Student: The surface this minibinder covers is mostly helical, with some strand and loop alongside. It belongs to an antitermination regulator from Turicibacter, and the sequence may be just one domain.

The target is: MGERIIIASQSERLVSTIRSQVTSSGYEVVGITTDGYDLIRRSKALAPEVVIVDEDLPGMSIVSLVETLIHERQAVLLLGKSYQKFYYRQDPYFEFCEKPVQSIVLSTMLRVLTKYGQTVRQLESKVNELEQAQKTEKTIRLAKRALQQNQNMTEDEAHRYIQKRSMELRISKLELAERILKSYKKNS

The 66-residue starting binder is: MSELERALLKRRIAHILFGIALKMVKEGKSADEIEAAMSEEAGEEGREQVEFQSKNIREEMKELAQ

Backbone model:
């Protein structure tokens, strides 16, 4: 029931400190890793609420690692030195905790990331889903109009054609609609 | 949408209040002083956020004092 965390750091002392502090605050540490690629793999497999990443993690660029995690919709708490301006963002998937790590800072930033950040992320996901649905509906509507104009179909016939043909081709109605529109733009 | 805009505002207020709290903890201020400063900055709109963050800060300070 507690939020699950993966810790990524080569510093055994830092890992021990973080583990102790987050466990006492009710979080569950479900993984510890020293490798950015392993972190990405475990993030996908375990879907933890947060990954805590030491900026001194070797190998993969820390910028690339954070960007990859955020792109995969993984919330990230980065531990680093105070001057890290290129890592500081207003992204709801990202928070920063300055080293040396203080428990009140760590616990508060984890709270912000898991409570306020999660609400924003959920609502942004819903907005994106609605925008994609609206764009899809518009594209399908335009494709139906093109069929009506170029193939002398009724609205019902165009609707059924798209529905039937998309199932036959095993593609989405959106992809079919896009193909239909492309075909008529090329011939106009 | 107004729901998303409200959520974004609440997150922004949470960051502002945390910044105030972090500065004041480093200055050695009491939990009461920190809560008062956060309350003044948040206004009525951020009142629930102040209560939530103040509780967490007091609990962390209590643990550190032991």
């Amino acid at each position: 029931m507690g939020e699950r965390i993966i810790i990524a750091s080569q510093s055994e002392r830092l890992v021990s400190t973080i583990r102790s502090q987050v466990t006492s605050s009710g979080y569950e540490v479900v993984g510890i890793t020293t490798d950015g690629y392993d972190l990405i793999r475990r993030s996908k497999a375990l879907a933890p609420e947060v990954v805590i990443v030491d900026e001194d993690l070797p190998g993969m660029s820390i910028v690339s690692l954070v960007e990859t995690l955020i792109h995969e919709r993984q919330a990230v708490l980065l531990l680093g030195k105070s001057y890290q301006k290129f890592y500081y963002r207003q992204d709801p998937y990202f928070e920063f905790c300055e080293k040396p790590v203080q428990s009140i800072v760590l616990s508060t930033m984890l709270r912000v990331l898991t409570k306020y950040g999660q609400t924003v992320r959920q609502l942004e996901s819903k907005v994106n889903e609605l925008e994609q649905a609206q764009k899809t509906e518009k594209t399908i509507r335009l494709a139906k109009r093109a069929l009506q104009q170029n193939q002398n179909m009724t609205e019902d016939e165009a609707h059924r054609y798209i529905q039937k043909r998309s199932m036959e081709l095993r593609i989405s109605k959106l992809e079919l609609a896009e193909r239909i529109l492309k075909s008529y733009k090329k011939n106009s | 949408m107004s729901e998303l805009e409200r959520a974004l505002l609440k997150r922004r207020i949470a960051h502002i209040l945390f910044g105030i709290a972090l500065k004041m903890v480093k200055e050695g201020k009491s939990a009461d002083e920190i809560e008062a400063a956060m309350s003044e900055e948040a206004g009525e709109e951020g009142r629930e956020q102040v209560e939530f963050q103040s509780k967490n800060i007091r609990e962390e300070m209590k643990e550190l004092a032991q």

How do they meet?

Tutor: All structures and outcomes here are computed predictions, not measurements. From binder helix 1, Leu4 and Leu8 reach target Leu123 and Val120, Arg11 and His15 engage target Glu95, and Phe18 rests by target Met109. Binder helix 3 lies along target Ile104, Ser107 and Arg111. Each design is compared with the template, meaning the best one so far.

Student: What does the binder replacement I57L do?

Tutor: It scores below the template. Ile57, in helix 3, rests against target Ile104, while the leucine design has no reliable placement. The side chains are equal in size, so the position of the branch probably matters.

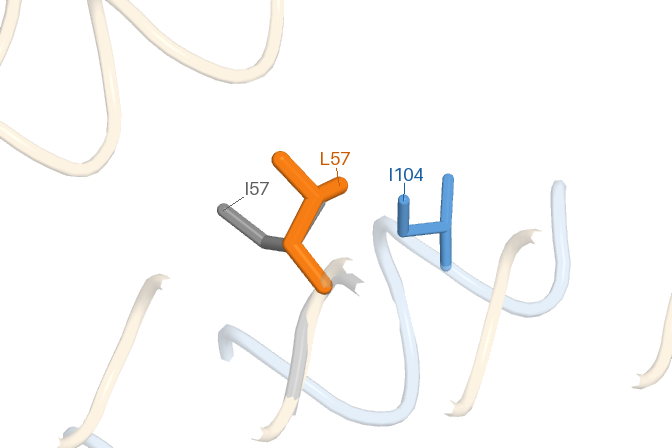
I57L overlaid on the template's pose near target Ile104, with the old side chain gray, the new one orange and target residues blue. Throughout, dashed lines are the polar contacts of just the one model drawn; the text goes by what most predictions agree on, which may be fewer bonds.

Student: And A14Y?

Tutor: The modelled interface deteriorates sharply. Ala14, in helix 1, sits against target Tyr116, and with tyrosine the binder's position becomes uncertain. A space that suits a methyl group may be too tight for a ring.

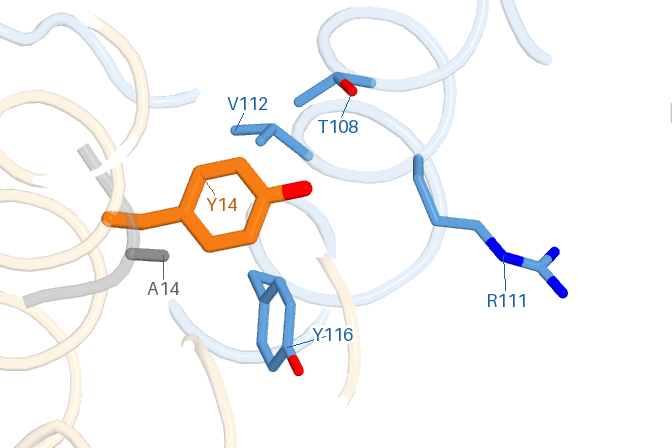
A14Y with target Thr108, Arg111, Val112 and Tyr116.

Student: How about N56Q+L64Y?

Tutor: That is expected to be a much weaker binder. In helix 3, Asn56 only grazes target Arg111, as Leu64 does target Ser103. Both replacements add bulk, but there is no trustworthy pose to inspect, and neither can be blamed separately.

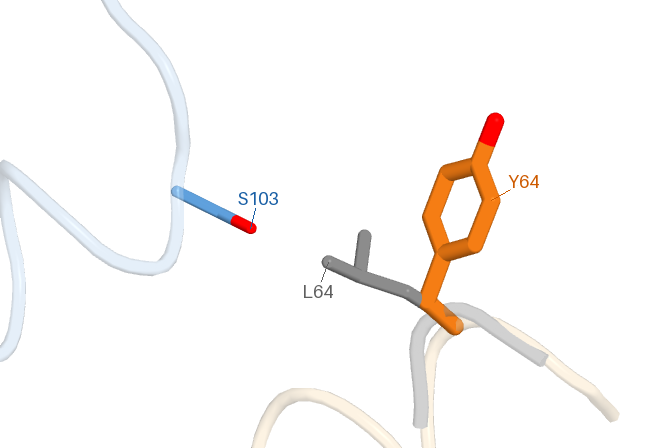
L64Y superimposed on the template's pose beside target Ser103.

Student: What happens with M38F?

Tutor: It is predicted to destabilize the complex. Met38, in helix 2, has no consistent contact with the target, and the new design cannot be placed reliably, so contacts don't explain this. The rigid ring might disturb the binder's own packing.

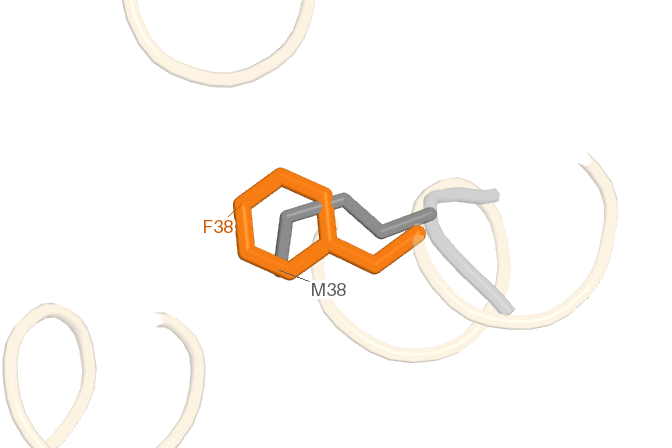
M38F overlaid on the template's pose, with no target residue near enough to draw.

Student: What about E60D?

Tutor: The modelled interface deteriorates. Glu60, in helix 3, touches target Ser107 and hydrogen-bonds to it, whereas the aspartate design has no dependable pose. Aspartate keeps the charge but is a carbon shorter, so it may lack the reach.

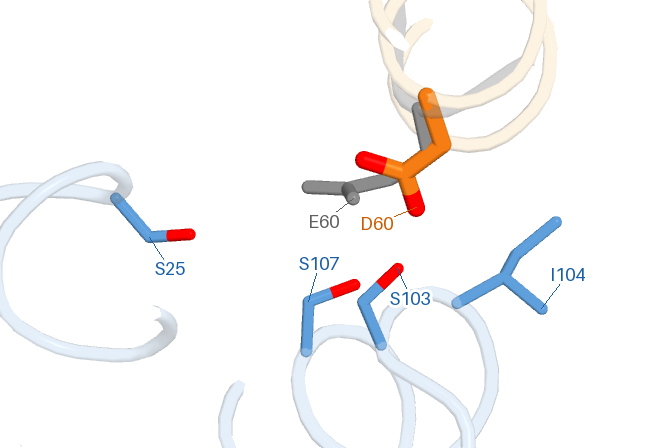
E60D on the template's pose, with target Ser25, Ser103, Ile104 and Ser107.

Student: And E60W, at the same position?

Tutor: This also scores below the template, with its placement uncertain. Tryptophan has length, but no carboxylate to accept a hydrogen bond from target Ser107. Together, these designs suggest that the site prefers glutamate's combination of reach and polarity.

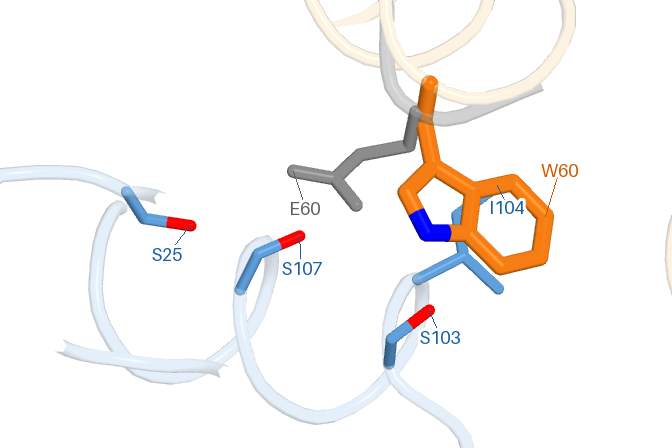
E60W on the template's pose, with target Ser25, Ser103, Ile104 and Ser107.

Student: How does F52L fare?

Tutor: It is predicted to destabilize the complex greatly. Phe52, in helix 3, lies against target Arg111, and the leucine design finds no convincing pose. An aromatic face can attract arginine's flat, positively charged group, which may be what leucine misses.

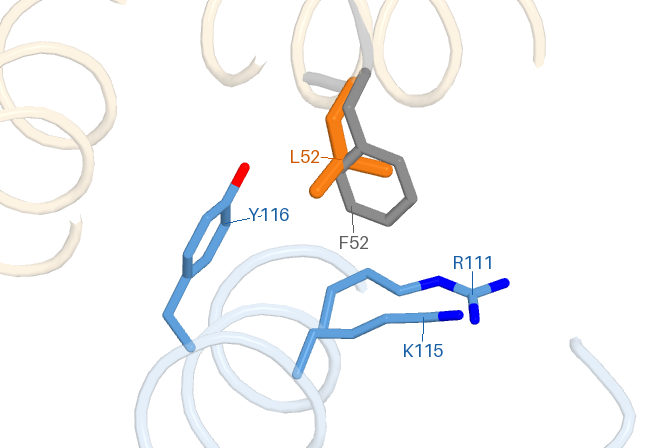
F52L laid onto the template's pose by target Arg111, Lys115 and Tyr116.

Student: What does F52I give?

Tutor: A much weaker binder is expected. Again no secure arrangement replaces the ring's contact with target Arg111. Moving the aliphatic branch apparently does nothing to make up for the ring.

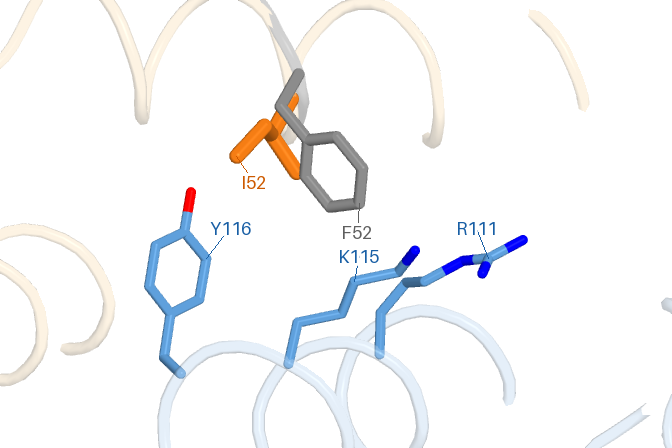
F52I laid onto the template's pose by target Arg111, Lys115 and Tyr116.

Student: And a polar replacement, F52Q?

Tutor: It scores below the template, though less severely than leucine or isoleucine. Its contacts are uncertain too. A flat, polar amide may be more tolerable beside target Arg111 than a branched hydrocarbon, so hydrophobicity alone seems insufficient here.

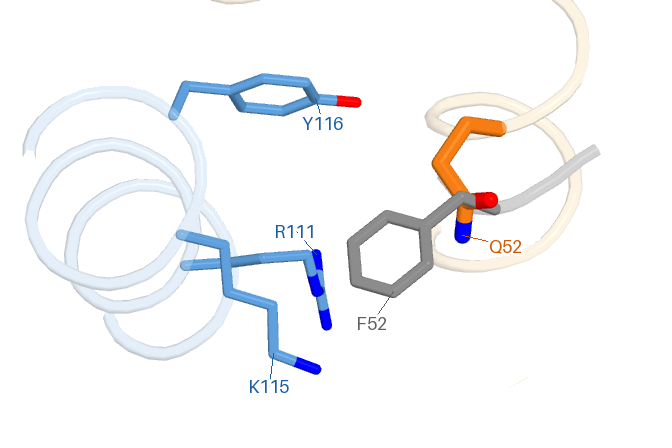
F52Q with target Arg111, Lys115 and Tyr116.

Student: What about L22A+E63K?

Tutor: The modelled interface improves greatly, and this becomes the template. In helix 1, Leu22 only brushes target Val105, whereas Ala22 settles against it. In helix 3, Glu63 has no steady partner, whereas Lys63 hydrogen-bonds to the backbone of target Ser24. The binder also shifts: its Leu8 gains contact with target Pro92, and its Arg11 hydrogen-bonds to the backbones of target Pro92 and Phe94.

Alanine may let the helix approach more closely, and lysine offers a donor that glutamate lacks. Since they arrive together, neither gets individual credit.

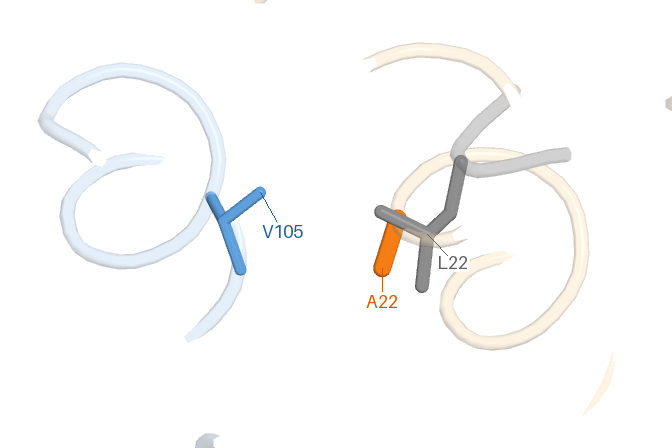
L22A beside target Val105.

Student: On that template, what does A14L do?

Tutor: It scores far below. Binder Ala14 fits against target Tyr116, but the leucine design has no clear placement. With both an aromatic and an aliphatic replacement faring badly, lack of room is the likely cause.

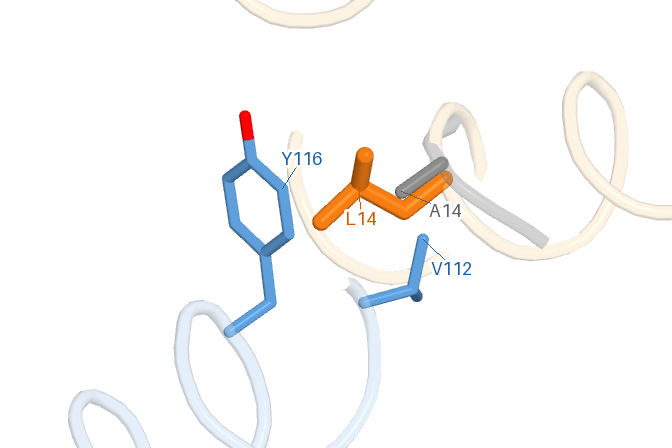
A14L superimposed on the template's pose near target Val112 and Tyr116.

Student: And L8G?

Tutor: The modelled interface deteriorates badly. Leu8, in helix 1, covers target Pro92 and Val120, while Gly8 merely skims target Val127 in a different pose. Glycine removes the nonpolar side chain and tends to loosen helices, and either effect could contribute.

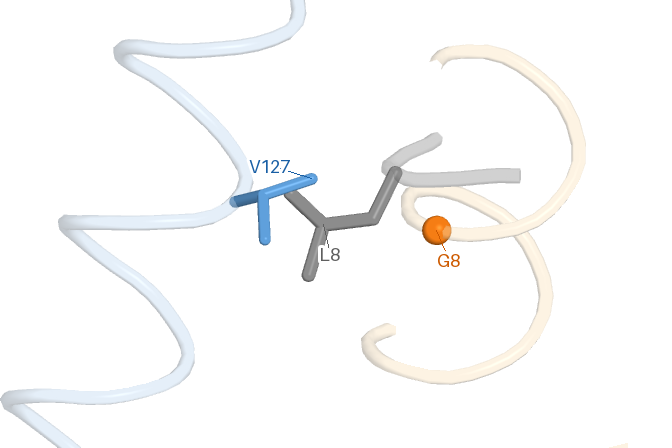
L8G near target Val127, with the old binder laid onto the new pose.

Student: How does F18L turn out?

Tutor: It is predicted to stabilize the complex, and it joins L22A+E63K in the template. Phe18, in helix 1, contacts target Val105, Thr108 and Met109. Leu18 gives up Val105, keeps the others, and adds target Glu95 and Val112. Elsewhere, binder Gln49 gains a hydrogen bond to target Tyr116, and binder Phe52 reaches target Val112. The smaller hydrophobic side chain may let both helices seat more snugly.

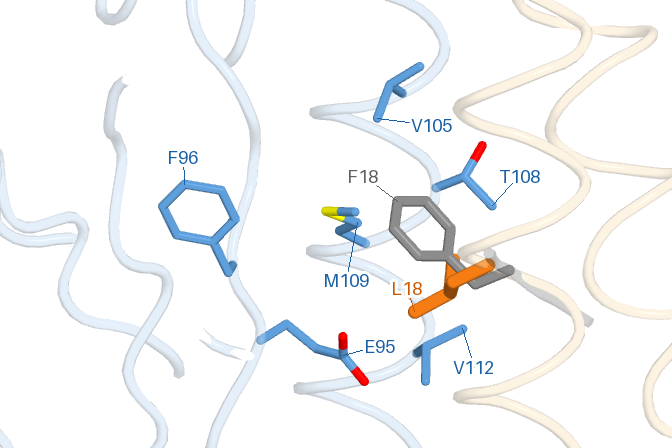
F18L among target Glu95, Phe96, Val105, Thr108, Met109 and Val112.

Student: What happens with R11S+K63Q?

Tutor: This is expected to be a far weaker binder. Arg11, in helix 1, forms a salt bridge with target Glu95, hydrogen-bonds to the target backbone at Pro92 and Phe94, and leans on target Val112 and Tyr116. Binder Lys63 bonds to the backbone of target Ser24. With both replaced, no reliable pose emerges. Serine seems too short for arginine's role, but the effects of the two replacements cannot be separated.

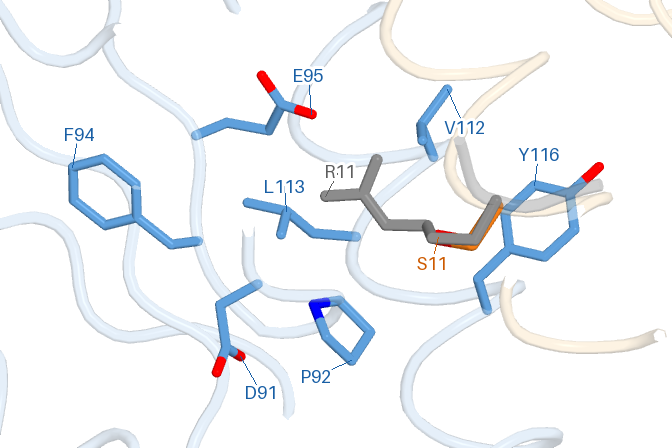
R11S on the template's pose, with target residues including Pro92, Phe94, Glu95 and Tyr116.

Student: What about A22E?

Tutor: It scores about level with the template, which keeps Ala22. Glu22 retains the contact with target Val105, adds target Met109 and hydrogen-bonds to the backbone of target Glu98. Binder Lys26 also bonds to that backbone and touches target Gln102. However, Glu22 brings its negative charge close to that of Glu98, which may cancel the gains. Evidently this position can hold more than a tiny side chain.

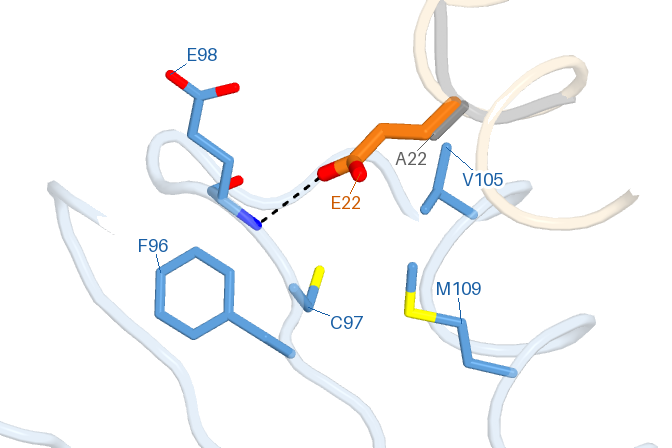
A22E with target Phe96, Cys97, Glu98, Val105 and Met109.

Student: And R12K?

Tutor: The modelled interface is essentially unchanged, and the template stays. Either side chain at this helix 1 position makes only glancing contact with target Gln90, so a replacement that keeps the charge probably has little to disturb.

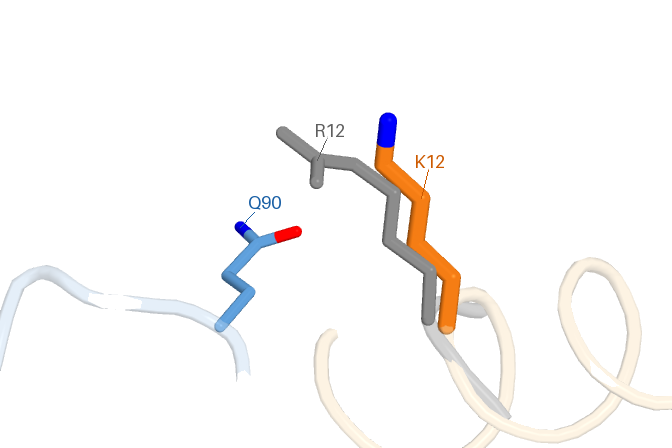
R12K beside target Gln90.

Student: How does F52V fare?

Tutor: It is predicted to destabilize the complex severely. In this template, Phe52 nestles against target Arg111, Val112 and Lys115, while the valine design cannot be positioned with confidence. Short, branched valine presumably cannot span that patch, consistent with the preference for a ring.

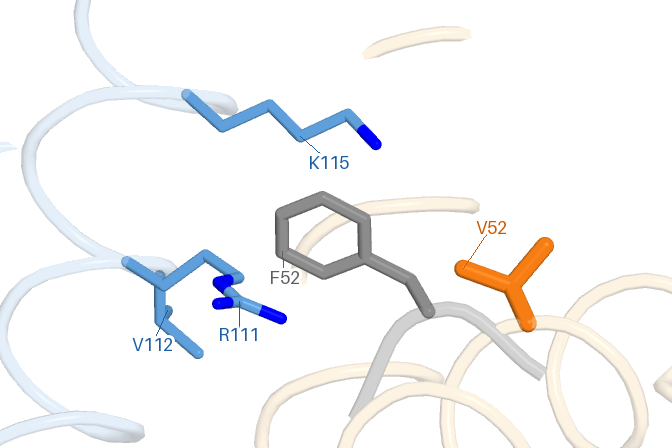
F52V with target Arg111, Val112 and Lys115.

Student: What does K10R do?

Tutor: It scores about the same, so the template keeps Lys10. Both long, positive side chains lie against target Tyr116 from helix 1. Binder Gln49 loses its hydrogen bond to that tyrosine, suggesting that the bond is not decisive.

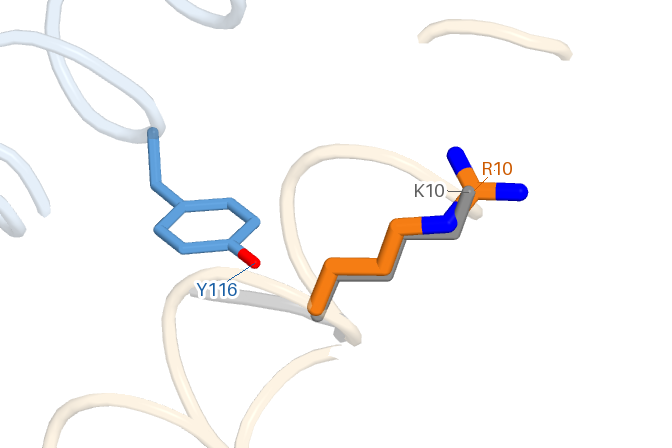
K10R beside target Tyr116.

Student: Which design is best overall?

Tutor: The one carrying F18L+L22A+E63K, which scores far above the start and has a confidently predicted interface.

Its sequence is: MSELERALLKRRIAHILLGIAAKMVKEGKSADEIEAAMSEEAGEEGREQVEFQSKNIREEMKKLAQ

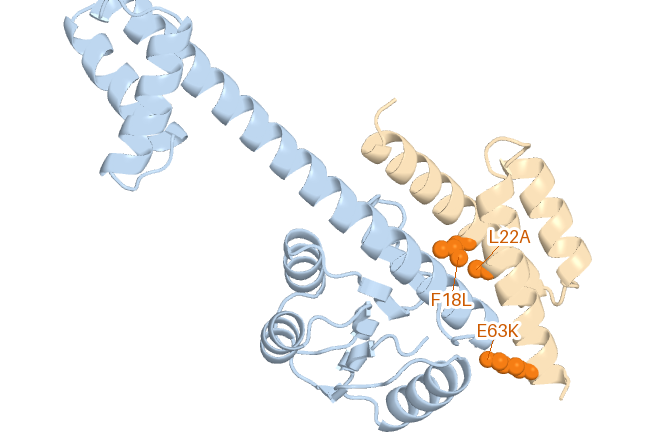
The whole complex, with the target pale blue, the binder pale orange and the side chains of F18L+L22A+E63K as orange spheres.

Student: So what does this target want from a binder?

Tutor: The predictions favor two helices that combine close nonpolar packing with long polar side chains. On binder helix 1, they favor Leu8 over target Pro92 and Val120, tiny Ala14 against target Tyr116, and leucine over phenylalanine at position 18, by target Met109 and Val112. Binder Arg11 appears central, pairing with target Glu95 and the nearby backbone, though no design changes it alone.

On binder helix 3, they favor aromatic Phe52 against target Arg111, Ile57 against target Ile104, and Glu60 reaching target Ser107. Binder Ala22 and Lys63 are favored as a pair, with glutamate tolerated at 22, and binder positions 10 and 12 accept either lysine or arginine.

In the binder, the predictions argue against bulk at 14, glycine at 8, phenylalanine at 38, leucine at 57, aspartate or tryptophan at 60, the pairs N56Q+L64Y and R11S+K63Q, and giving up the ring at 52, especially for a branched aliphatic side chain.